Target, a type III secretion chaperone from Chlamydiota (possibly a single domain): MLDSYMQKLVKEMEIEESLASDVPGVYQFPIDEETTILISEIPRGFELTCSLSACPEKKQEEFLTSALFANLFSQGTEGCILGLDAEGEIVTLSRVIDYEIDYQEFRDLLEDFVNTAAQWKEEAAYYANA

Starting minibinder, 90 residues: MSWFEEFLEENGGISLDEFIERLLALLKAIKKTKSKKKITSLLVRVFGKLLEDNLEEAYNFGKEVLKVLFGDEEEAEEVARAFEEALKKR

Folding the sequences together gives this model.
């Protein structure tokens, strides 16, 4: 029940404004000025998604190889999936939770997602500037 | 049962089918916007590293992935030959 968990989260974090978007069942959780997590209700759970950064052009093959390994073995992804947008220009991160979890598990999964997003933004920047 | 399947279960806890599915998820996005040469290079890096002691197995799994990525059988075989040549030269 995403609505209930989001209400608890807002209260616990002492956020005065609603994180609900204009789309029913979709919430926005900003983690910095450039990055916002979309939290979307799905039939059997919810999905976390966000755009991380531009896909590196310099050392792109090295970055994409690192992302492929991370996806393959969940190394540095904490169960998340790295991807690209439809144009191949933006690196994305997503996670589908299609099973029942309690609120504490929801908090832990969200925190893990935020930490993973920060890590891969740094990874992309490293390859873009190396 | 291949050595690579045992390796995946012991080190990743995943089946061969899940491994291929995870690999394809990002490669399909890359295929939409990047060249066949880029796909070949990425597969060489991935399978060359994972299976550095077994080039025949690396080629076989890379070829399987390529068959799924490319709908035209002739195109898939063309890229597979380029992949095999690049894998041997690394």
């Amino acid at each position: 029940m995403l609505d209930s968990y989001m209400q608890k989260l807002v209260k616990e974090m002492e956020i005065e404004e609603s994180l609900a978007s204009d789309v029913p069942g979709v919430y926005q959780f900003p983690i910095d000025e450039e990055t916002t997590i979309l939290i979307s209700e799905i039939p059997r759970g919810f999905e976390l998604t966000c755009s991380l950064s531009a896909c590196p052009e310099k050392k792109q093959e090295e970055f994409l190889t690192s992302a492929l390994f991370a996806n393959l073995f969940s190394q540095g992804t904490e169960g998340c999936i790295l991807g690209l947008d439809a144009e191949g220009e933006i690196v994305t991160l997503s996670r589908v939770i299609d099973y029942e979890i309690d609120y504490q598990e929801f908090r832990d999964l969200l925190e893990d997602f935020v930490n993973t997003a920060a890590q891969w933004k740094e990874e992309a920047a490293y390859y873009a500037n190396a | 049962m291949s050595w690579f399947e045992e390796f995946l279960e012991e080190n990743g806890g995943i089946s061969l089918d899940e491994f291929i599915e995870r690999l394809l998820a990002l490669l399909k996005a890359i295929k939409k916007t990047k060249s066949k040469k880029k796909i070949t290079s990425l597969l060489v890096r991935v399978f060359g590293k994972l299976l550095e002691d077994n080039l025949e197995e690396a080629y076989n799994f890379g070829k399987e992935v390529l068959k799924v990525l490319f709908g035209d059988e002739e195109e898939a075989e063309e890229v597979a030959r380029a992949f095999e040549e690049a894998l041997k030269k690394r």

The site on the target combined a helical stretch from Q60 to F73, a strand from I81 to L84 and a loop from D85 to G88. Binder helices 2 and 3 covered its hydrophobic residues L64, L68, F69 and L72, while binder R45 paired with its acidic E61 and E62. All structures and outcomes here were computed, not measured. Each step made replacements in the template, meaning the best design up to that point.

## Step 1: position 23

With L to M at position 23, predicted affinity moved downward. L23, in helix 2, had rested against target L72. Methionine is similarly hydrophobic but more flexible; the variant could not be placed reliably, so the cause stayed unclear.

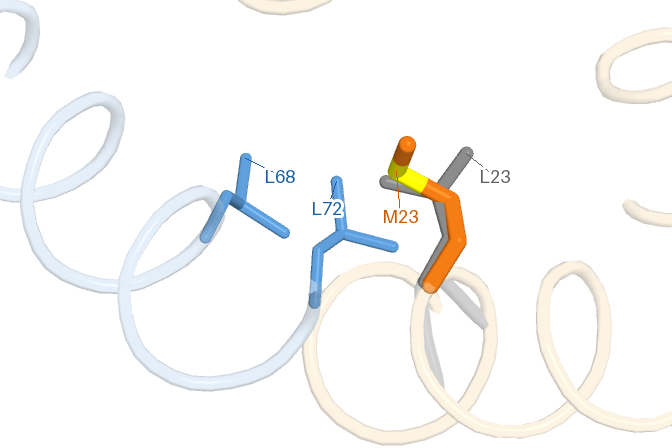
L to M at position 23 beside target L68 and L72, with the old side chain gray, the new one orange and target residues blue. These views use one predicted model apiece and draw its polar contacts as dashes; the text follows the consensus of the predictions, so the two can differ.

## Step 2: positions 14 and 78

The variant with I to L at position 14 and E to R at position 78 lost a great deal of predicted strength. Loop residue I14 had only grazed target L72, and E78 in helix 5 had no lasting target contact. No dependable model emerged, and the old contacts did not explain the drop.

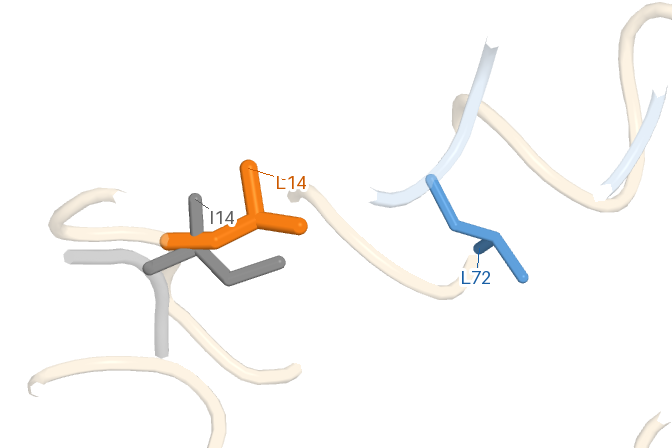
I to L at position 14, with target L72.

## Step 3: position 33

With T to G at position 33, the binder was predicted to underperform the template badly. T33 had leaned on target E87 and G88. Glycine removes the side chain and tends to loosen helices; either could have mattered, though the new binding mode was uncertain.

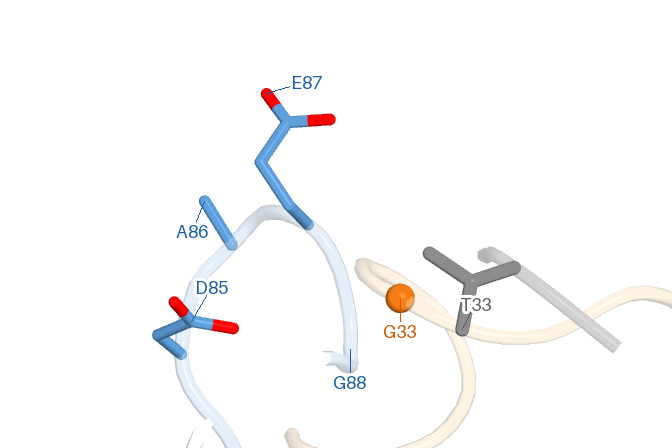
T to G at position 33, with target D85 through G88.

## Step 4: positions 8 and 30

Under L to K at position 8 and I to L at position 30, modelled affinity fell. L8 in helix 1 had touched target F73, and I30 in helix 2 had touched target L64. A charge beside F73 may have been unwelcome, but the variant had no trustworthy placement and the replacements were not separated.

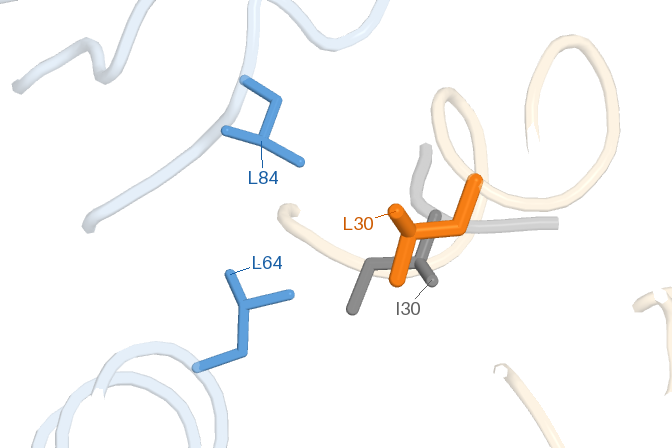
I to L at position 30, with target L64 and L84.

## Step 5: positions 19 and 50

F to V at position 19 with L to W at position 50 weakened the predicted interaction. F19 had covered target L72, and L50 in helix 3 had met target F69 and F73. Valine might have left a gap, or tryptophan crowded the rings; the model was too uncertain to tell.

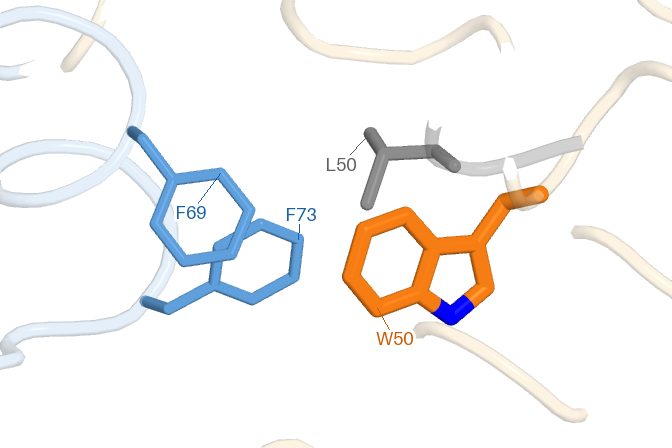
L to W at position 50, with target F69 and F73.

## Step 6: position 26

The binder with L to M at position 26 underperformed the template in the prediction. L26 had nestled against target A67, L68 and G83, between helix and strand. A longer, unbranched chain perhaps fitted that space poorly, although no reliable structure showed this.

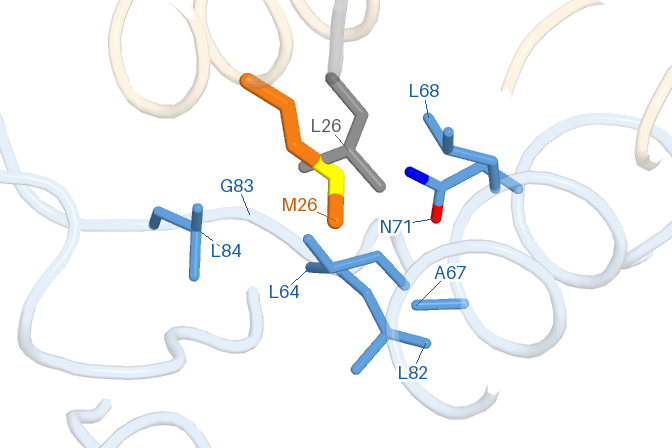
L to M at position 26, with target residues including A67, L68 and G83.

## Step 7: positions 45 and 46

Under R to Y at position 45 and V to I at position 46, predicted affinity dropped steeply. R45 had formed salt bridges with target E61 and E62, and V46 had contacted target L68 and F69. Losing the positive charge was a plausible cause, but the pose was unresolved and the larger isoleucine could also have contributed.

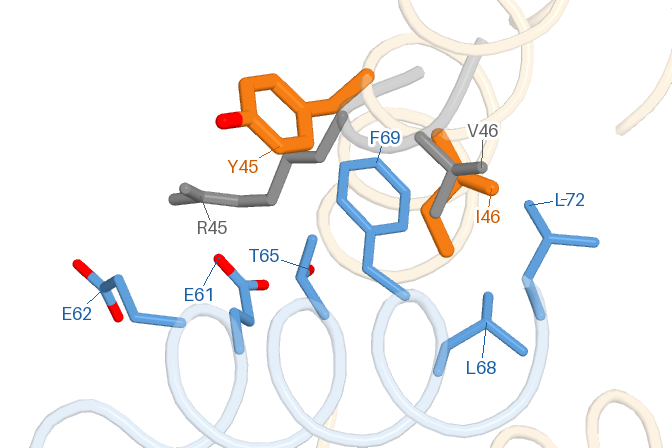
R to Y at position 45 and V to I at position 46, with target residues including E61, E62, L68 and F69.

## Step 8: position 49

K to Q at position 49 cost the interaction predicted strength. K49 in helix 3 had lain against target F69. Lysine's long chain and charge can both suit an aromatic ring, which shorter, neutral glutamine may have matched less well. Its own contacts could not be established.

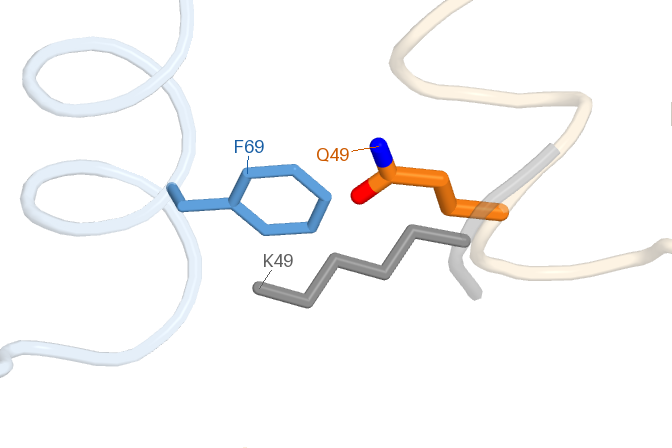
K to Q at position 49, with target F69.

## Step 9: position 25

With A to P at position 25, the binder was predicted to outperform the template and took its place. Neither residue held a steady target contact, but binder F7 now reached target F73, and R45 lay closer against target E61. Proline often bends a helix, so a reshaped helix 2 may have seated the binder better.

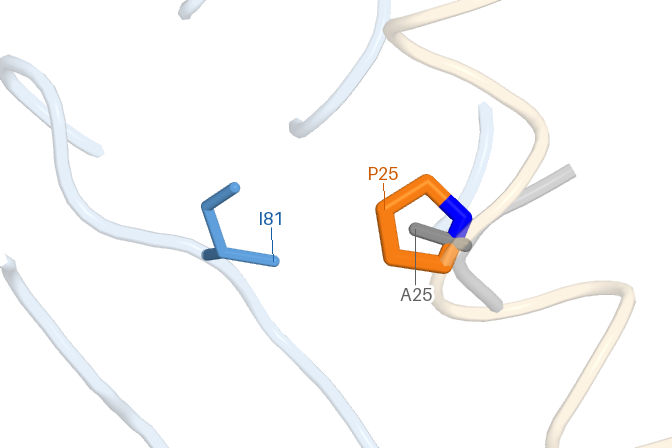
A to P at position 25, with target I81.

## Step 10: positions 26 and 38

Under L to I at position 26 and K to L at position 38, predicted affinity rose, and both were carried forward. I26 kept target A67, L68 and G83 and traded L84 for L82. L38 stayed against target E61 but gave up lysine's hydrogen bond to target Q60.

Binder R22 gained a backbone hydrogen bond to target N71, and P25 met target I81. Meanwhile binder F7, I30 and S41 lost their contacts with target F73, L64 and E61, respectively. Helix 2 seemed to settle along the strand, though neither replacement could be credited alone.

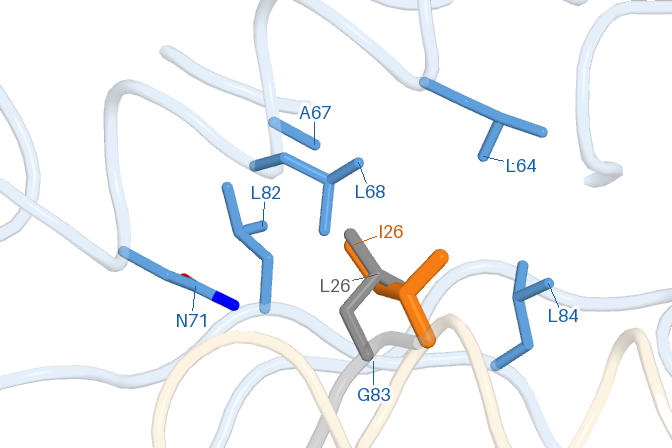
L to I at position 26, with target residues including A67, L68, L82, G83 and L84.

## Step 11: position 34

The variant with K to Y at position 34 lost predicted strength against the template. K34 had hydrogen-bonded to the backbone of target G88, whereas tyrosine made no lasting contact. Binder T33 also left G88. Binder I30 reached target L84 and S41 regained target E61, apparently without compensating.

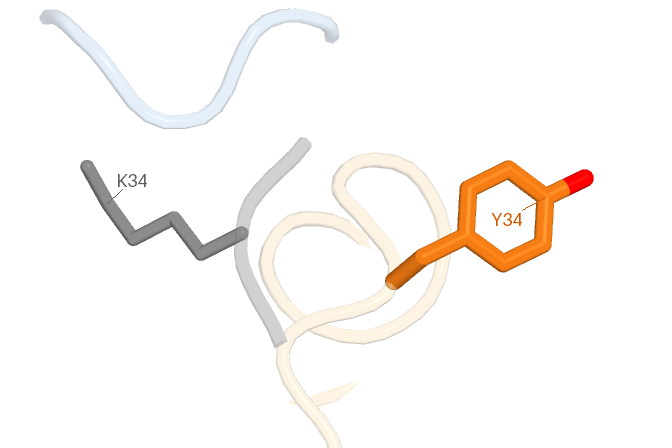
K to Y at position 34, with the old binder laid onto the new pose and no target residue close enough to draw.

## Step 12: position 23

With L to M at position 23, the binder outperformed the template computationally and became the new one. M23 touched target L68 and L72, as leucine had, and binder I30 gained target L84. The same replacement had fared worse in step 1, so its value evidently depended on the intervening changes, which may have made room for methionine.

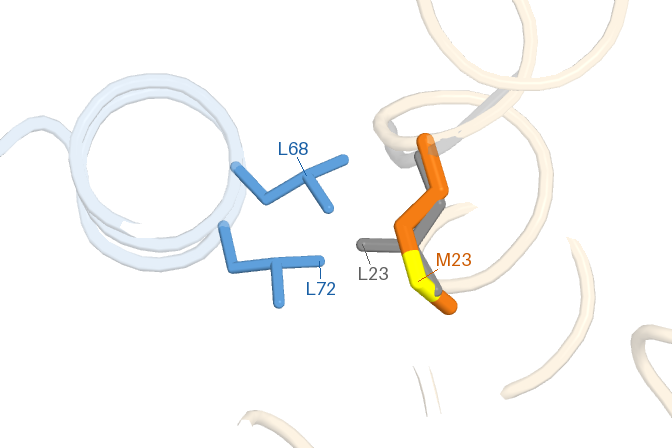
L to M at position 23, with target L68 and L72.

## Step 13: positions 34 and 40

Under K to Y at position 34 and T to V at position 40, modelled affinity declined. This time tyrosine preserved the contact and backbone hydrogen bond with target G88, while position 40 in helix 3 stayed off the interface. The contacts did not explain the loss. Both tyrosine variants did remove a positive charge near an acidic target loop, a possible shared cause.

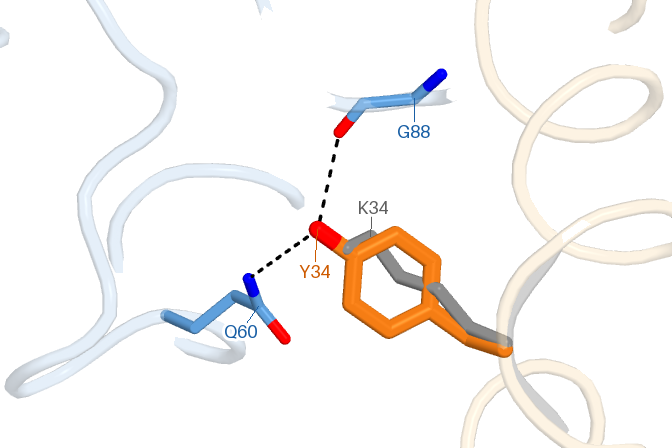
K to Y at position 34, with target Q60 and G88.

## Step 14: position 29

A to G at position 29 weakened the computed interaction. A29 had sat against target L84; glycine only brushed L84 and the adjoining loop, and binder L27 lost target L68. Alanine's methyl group probably both filled space and steadied helix 2.

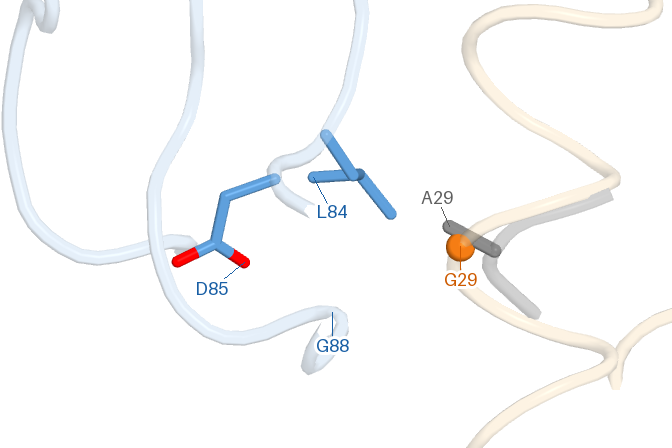
A to G at position 29, with target L84, D85 and G88.

## Step 15: position 32

With K to N at position 32, the binder was predicted to perform like the template, which stayed unchanged. K32 in helix 2 had merely skimmed target A86, so asparagine's lack of contact seemed to cost little.

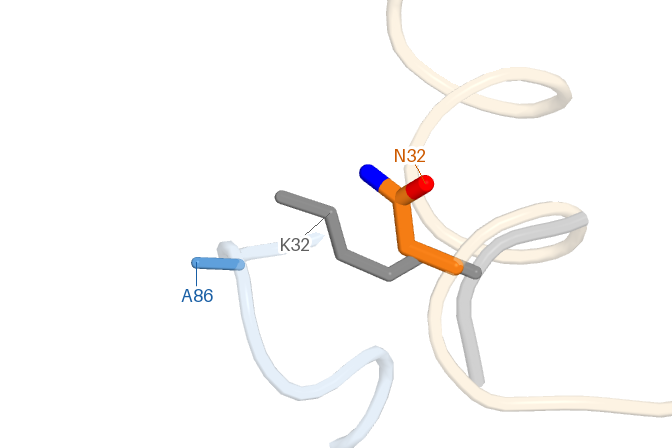
K to N at position 32, with target A86.

## Step 16: position 14

Under I to M at position 14, predicted affinity hardly moved, and isoleucine stayed. Both hydrophobic side chains only grazed target L72 from the binder loop.

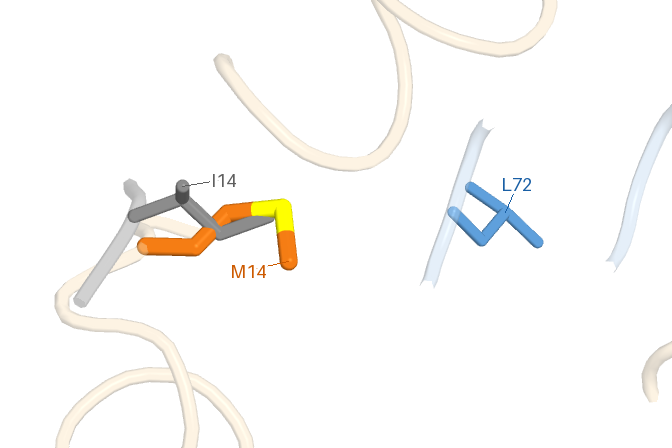
I to M at position 14, with target L72.

## Step 17: positions 24 and 50

The variant with L to A at position 24 and L to I at position 50 lost predicted strength. Position 24 made no steady target contact either way. I50 lost leucine's hold on target F69 and F73, binder K49 left F69, and I30 left target L84, although binder F47 gained target L72. Isoleucine's branching near the backbone may have suited the aromatic patch poorly, but A24 could also have altered the binder's packing.

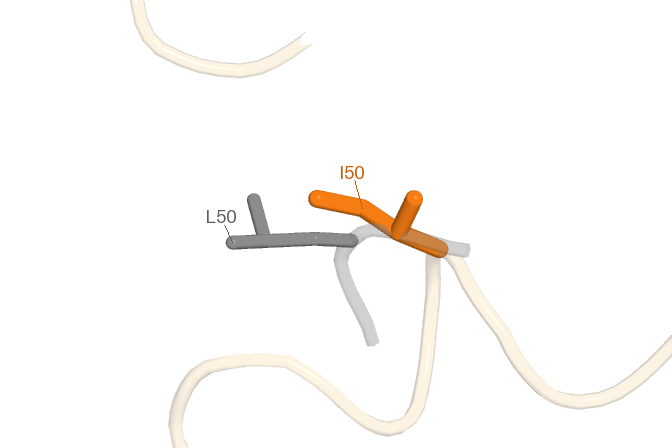
L to I at position 50, with the old binder laid onto the new pose and no target residue close enough to draw.

## Step 18: position 7

With F to M at position 7, the binder matched the template in the prediction, and the replacement was not kept. Neither side chain maintained target contact from helix 1.

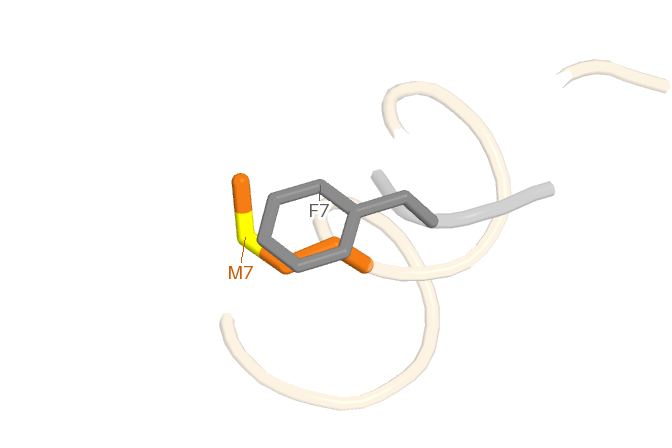
F to M at position 7, with no target residue close enough to draw.

## The resulting design

The best design came from step 12 and carried M23, P25, I26 and L38. It was predicted to bind far better than the start, with a confidently modelled interface.

Final sequence: MSWFEEFLEENGGISLDEFIERMLPILKAIKKTKSKKLITSLLVRVFGKLLEDNLEEAYNFGKEVLKVLFGDEEEAEEVARAFEEALKKR

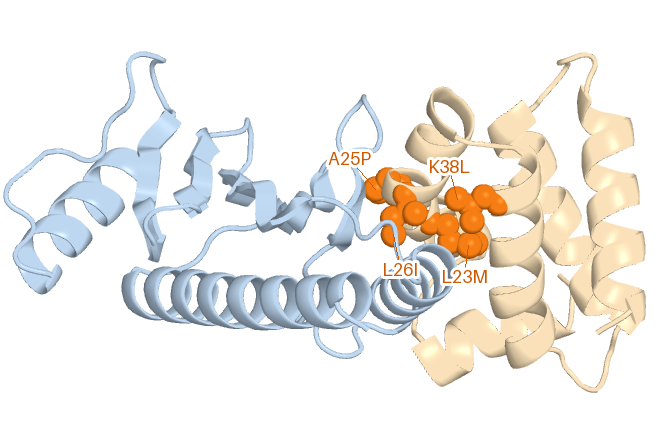
The final complex, with the target pale blue, the binder pale orange and side chains differing from the start as orange spheres.

The predictions favored hydrophobic cover for target L68 and L72, supplied by binder F19, M23, I26, L27, L42 and V46, with R22 hydrogen-bonding to the backbone at target N71 and L72. Along the target strand they favored binder P25, I26, a small A29 and I30. Methionine at 23 helped only once P25, I26 and L38 were present.

At the edges, the favored design had binder R45 and S41 engaging target E61, T33 and K34 against the target loop, and K49 and L50 on the aromatic patch of target F69 and F73. Binder positions 7, 14 and 32 each tolerated a replacement. The predictions argued against glycine at 29 or 33, tyrosine at 34, methionine at 26 and glutamine at 49 and, less firmly because those replacements came in pairs, against removing the charge at 45 or reshaping L50.